The target is the ribonuclease VapC: MILIETDVVSELMRPLPAPAVLDWFGRQDDAGLHLSAVGEAELRRGALIFPAGRRRDRLIAEINALVWDDFGHRVLPFDSAAAREFAAIFADRRAAGRAISFPDCQIAAIARCHGAAIATRNGRDFEGCGIKIVDPWIPR

The starting binder is a nanobody, numbered sequentially along its chain: QLQLVESGGGLVQAGGSMRLSCAASGSIADYIMGWHRQAPGKQRELVAAIGGDLTYYDDSVKGRFTISRDNTKNTVYLQMNSLKVEDTAVYYCARLQTLYSFKFYWGQGTQVTVSS

All structures and outcomes here are predicted by a model, and none has been checked by experiment.

## Y100L and K103Y

With Y100L and K103Y in CDR3, predicted binding is weaker than for the starting design. Binder Leu100 rests on target Ala65, as the tyrosine did. Binder Lys103 only grazed target Asp30, whereas Tyr103 lies against target Asp70. These contacts do not explain the decline, and the start remains the running best.

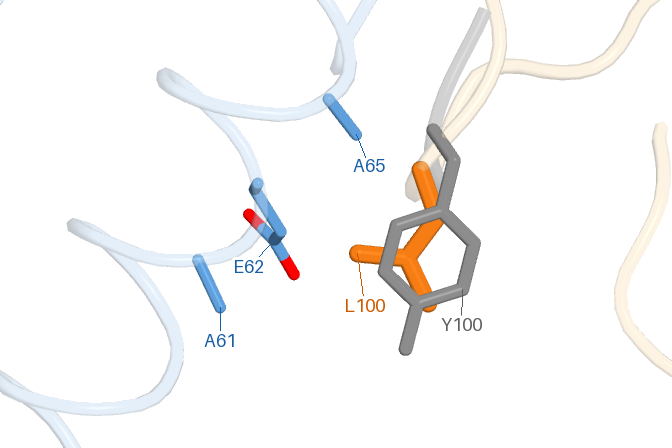
Y100L beside target Ala61, Glu62 and Ala65, with the old side chain gray, the new one orange and the target residues blue. Each close-up shows one of several predicted models, with close polar atoms joined by dashes; a bond that most other predictions lack is treated as absent in the text.

## Y100D

The Y100D candidate is less likely to bind, by the model. The aspartate gives up the tyrosine's packing and merely brushes target Ala65, Leu66 and Asp70. A negative charge probably sits poorly so near that acidic residue.

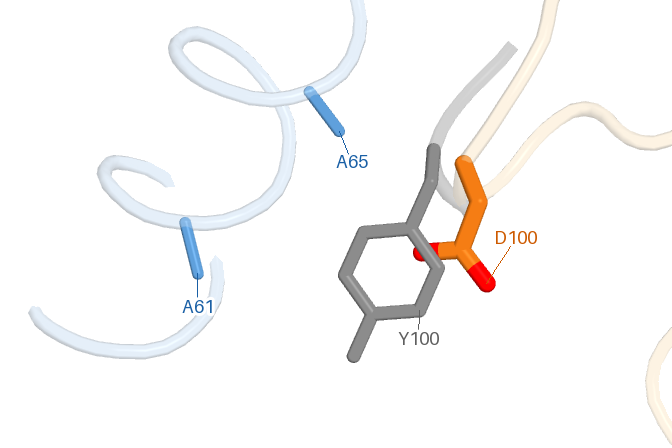
Y100D with target Ala61 and Ala65.

## T98V

The CDR3 swap T98V makes predicted binding stronger. Threonine hardly reached target Leu12, but valine packs against both Leu12 and Met13 on a target helix. Replacing a hydroxyl with a methyl preserves the branched shape and likely suits this nonpolar patch. Nearby, binder Tyr100 and Ser101 gain backbone hydrogen bonds to target Asp70, while binder Phe102 loses its own. Val98 joins the running best.

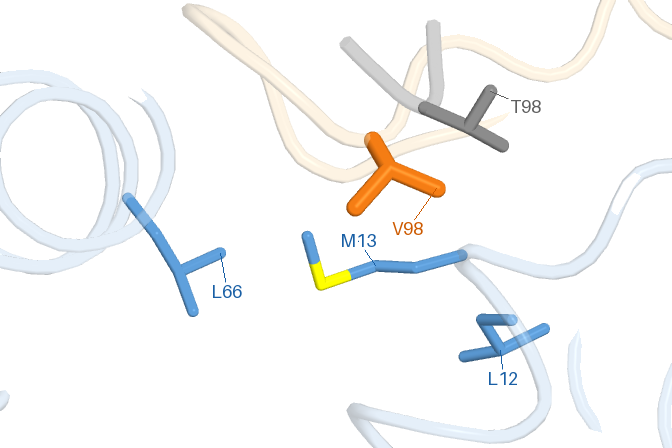
T98V among target Leu12, Met13 and Leu66.

## Y100L and F102E

Combining Y100L with F102E leaves the nanobody far less likely to bind, by the model, and its position on the target becomes uncertain. In the running best, binder Phe102 occupies a hydrophobic pocket lined by target Ile4, Val9, Leu12, Phe25, Leu66 and Phe71. Burying a charged glutamate there would plausibly be costly, although this candidate does not separate the two swaps.

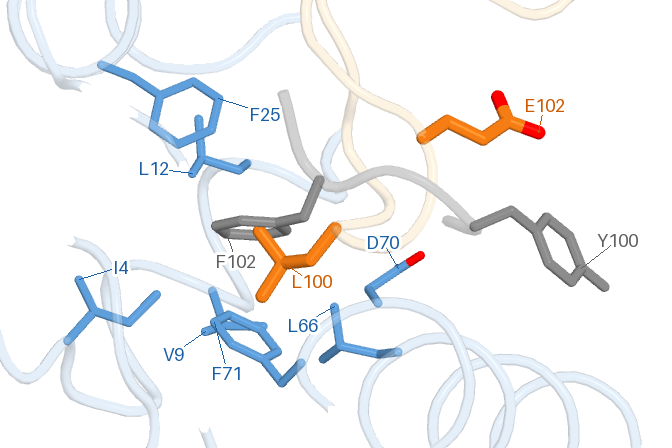
F102E and Y100L laid onto the earlier pose, with target residues including Ile4, Phe25, Leu66 and Asp70.

## Y100G

With Y100G, predicted binding is stronger. Binder Tyr100 lay against target Ala65 and Asp69, with a backbone hydrogen bond to Asp70. Glycine instead bonds backbone to backbone with target Glu62, while binder Leu96 and Leu99 gain packing on target Leu12 and Met13, respectively. Glycine's small size and flexibility may let CDR3 settle closer. Gly100 is carried forward alongside Val98.

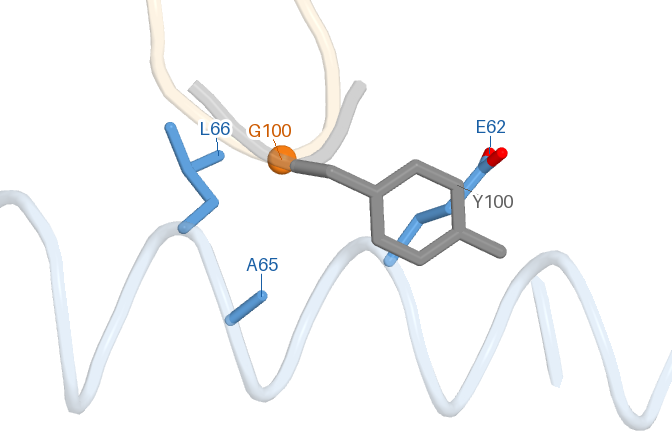
Y100G near target Glu62, Ala65 and Leu66, with the old binder laid onto the new pose.

## K103E

The charge reversal K103E weakens predicted binding. The binder's lysine made only glancing contact with target Phe25 and Asp30, but glutamate puts a negative charge close to that aspartate. Repulsion is the likely cause, suggesting that charge matters even where contact is light.

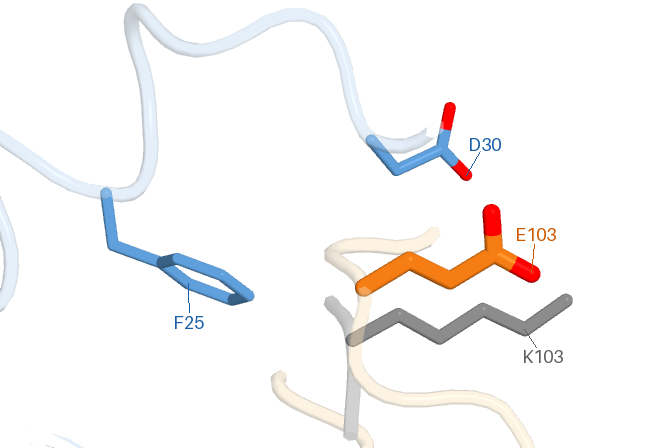
K103E beside target Phe25 and Asp30.

## Y56R

In CDR2, Y56R leaves predicted binding about the same. Arginine keeps the tyrosine's contact with target Pro19 and also reaches target Leu16, while CDR3 gains some contacts and loses others. Arginine's long hydrocarbon stem may stand in for the ring. The running best retains Tyr56.

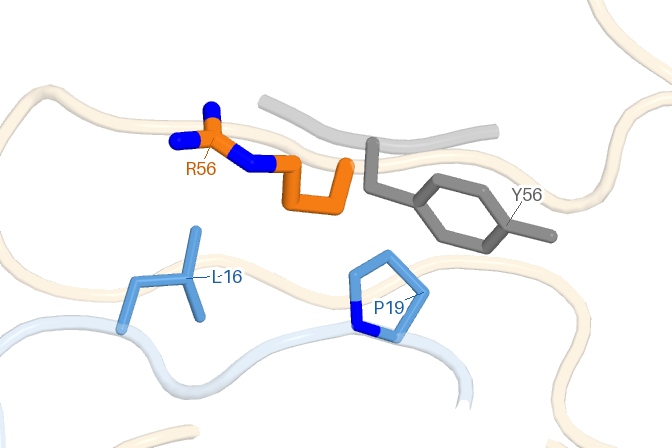
Y56R with target Leu16 and Pro19.

## F102P

Predicted binding is much weaker with F102P. Proline still touches target Phe25 and Leu66, but no longer reaches Ile4, Val9, Leu12, Leu33 or Phe71 in the target's pocket. Binder Leu96 and Leu99 also lose packing. Proline is probably too short to fill the cavity, and its constrained backbone may distort the loop.

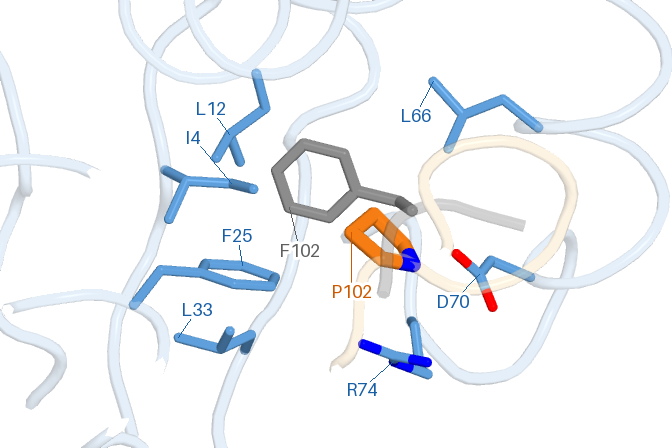
F102P among target residues including Ile4, Leu12, Phe25, Leu33 and Leu66.

## F104V

By the model, the CDR3 swap F104V makes the nanobody less likely to bind. Phenylalanine covered target Phe25 and Gly26, whereas valine reaches only Phe25. Binder Arg44 also loses its hydrogen bond to the backbone of target Gly26, and binder Val98 and Leu99 leave target Met13. A broad ring seems better suited to the flat surface that glycine leaves on a helix.

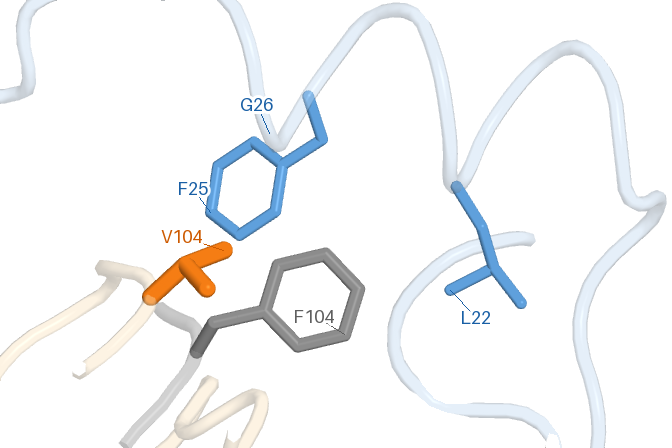
F104V beside target Leu22, Phe25 and Gly26.

## L99P and F104Y

Together, L99P and F104Y give weaker predicted binding. Binder Pro99 keeps the leucine's contacts with target Met13 and Glu62. Binder Tyr104 stays on target Phe25 and Gly26 and adds a hydrogen bond to the backbone of target Leu22. However, binder Leu96 shifts from target Leu12 and Phe25 to Leu22, and binder Ile32 loses target Pro15. This rearrangement may outweigh the new bond, and either swap could be responsible.

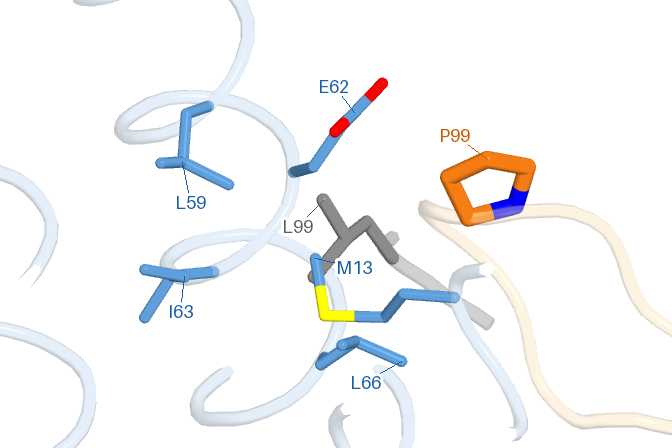
L99P with target Met13, Leu59, Glu62, Ile63 and Leu66.

## F102Y and F104W

The candidate carrying F102Y and F104W is far less likely to bind, by the model. Binder Tyr102 contacts target Leu12, Met13 and Leu66 and makes a backbone hydrogen bond to target Asp70, but loses most of the pocket. Binder Trp104 adds target Leu22 to the old ring's contacts. The pocket may reject a hydroxyl, or the bulky tryptophan may displace the loop.

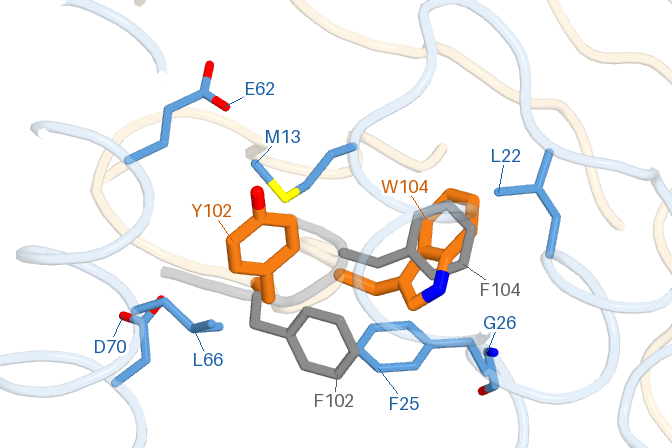
F102Y and F104W with target residues including Met13, Leu22, Phe25, Leu66 and Asp70.

## I32V and K103R

Pairing I32V in CDR1 with K103R strengthens predicted binding. Binder Val32 keeps target Leu16 and Pro17 and trades Pro15 for Leu22. Binder Arg103 forms a salt bridge with target Asp30, which lysine only skimmed, and binder Gly100 gains a backbone-to-backbone hydrogen bond with target Leu66. A benefit from the charge pair would fit the K103E result, but neither swap is tested alone. Both enter the running best.

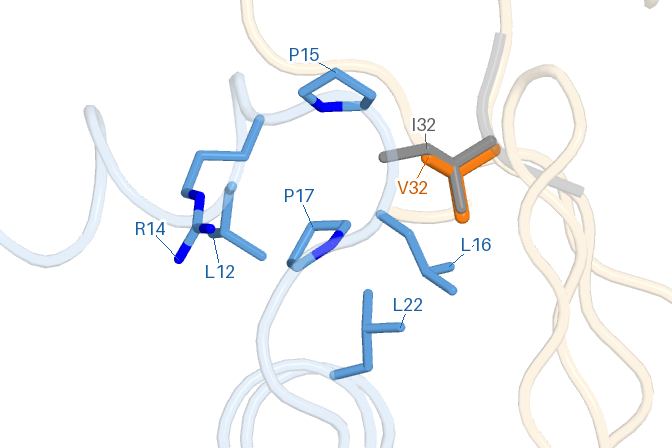
I32V near target residues including Pro15, Leu16, Pro17 and Leu22.

## G51D

With G51D in CDR2, the nanobody is less likely to bind, by the model. Glycine scarcely met target Pro15 and Leu16, while aspartate packs against Leu16 and hydrogen-bonds to its backbone. Binder Glu45 also gains a salt bridge with target Arg140. Yet binder Val32 loses target Pro17 and Leu22, and binder Gly100 loses its bond to target Glu62. The added contacts apparently fail to repay these losses.

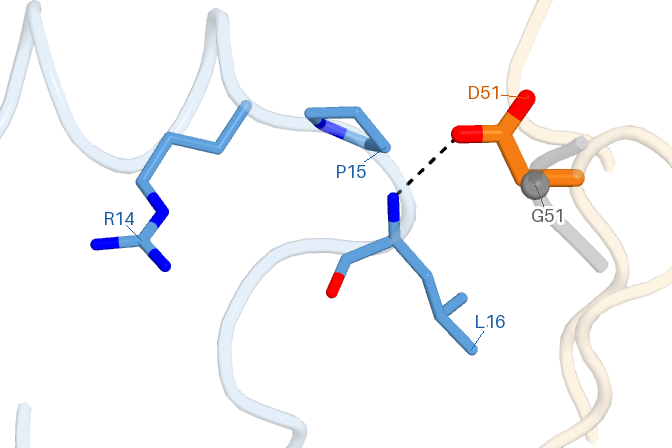
G51D beside target Arg14, Pro15 and Leu16.

## F102P alongside Val32 and Arg103

Applied to the present running best, F102P again makes predicted binding much weaker. The phenylalanine's extensive pocket contacts give way to just target Phe25 and Leu66, and binder Gly100 loses its backbone bonds to target Glu62 and Leu66. The ring thus appears both to fill the pocket and to position CDR3.

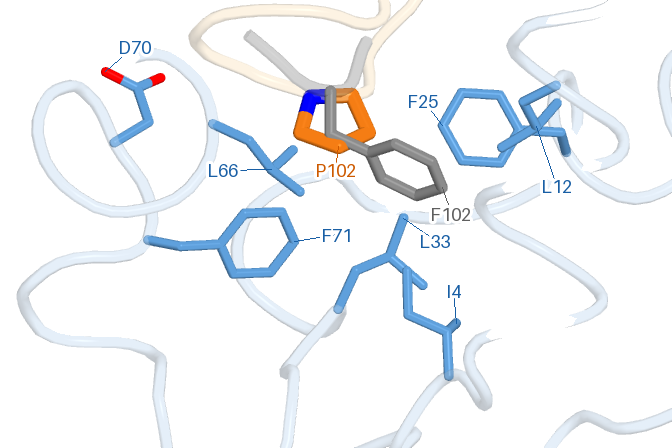
F102P with target residues including Ile4, Phe25, Leu33, Leu66 and Phe71.

## V32F

The V32F swap yields far weaker predicted binding. Phenylalanine retains valine's contacts with target Leu16, Pro17 and Leu22 and adds Pro15, while binder Leu46 loses target Pro19. The contacts alone do not explain so large a drop, though the ring may crowd a site that accommodates valine or isoleucine.

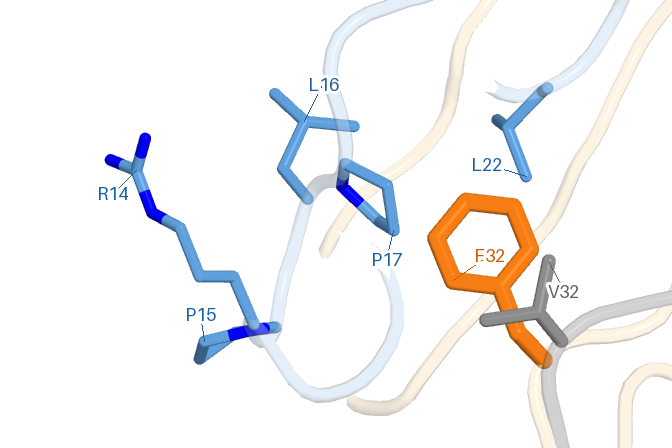
V32F among target Arg14, Pro15, Leu16, Pro17 and Leu22.

## What VapC wants from a binder

The best design overall carries I32V, T98V, Y100G and K103R, and its predicted binding is far stronger than that of the start, with a confidently modelled interface.

Its sequence is: QLQLVESGGGLVQAGGSMRLSCAASGSIADYVMGWHRQAPGKQRELVAAIGGDLTYYDDSVKGRFTISRDNTKNTVYLQMNSLKVEDTAVYYCARLQVLGSFRFYWGQGTQVTVSS

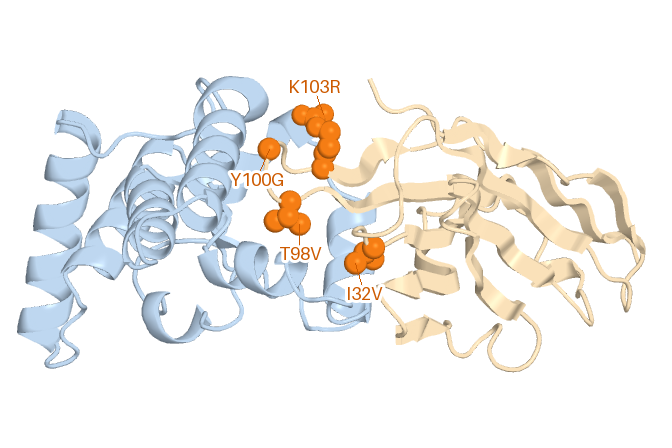
The final complex, with the target pale blue, the binder pale orange and the side chains that differ from the start as orange spheres.

The predictions favor an interface built around CDR3. Binder Phe102 fills the target's hydrophobic pocket, binder Phe104 covers target Phe25 and Gly26, and the nonpolar binder residues Leu96, Val98 and Leu99 cover target Leu12 and Met13. Glycine is preferred at binder position 100, where the backbone itself bonds to the target. A compact valine at binder position 32 and an arginine at 103, facing target Asp30, are favored as a pair. Binder position 56 accepts tyrosine or arginine, and the framework residues Gln43, Leu46 and Trp106 supply contacts that no swap probes.

The predictions disfavor aspartate at binder positions 51 and 100, glutamate at 103, a bulky ring at 32 and a shortened side chain at 104. Above all, they favor keeping binder Phe102, since every candidate that replaces it has much weaker predicted binding.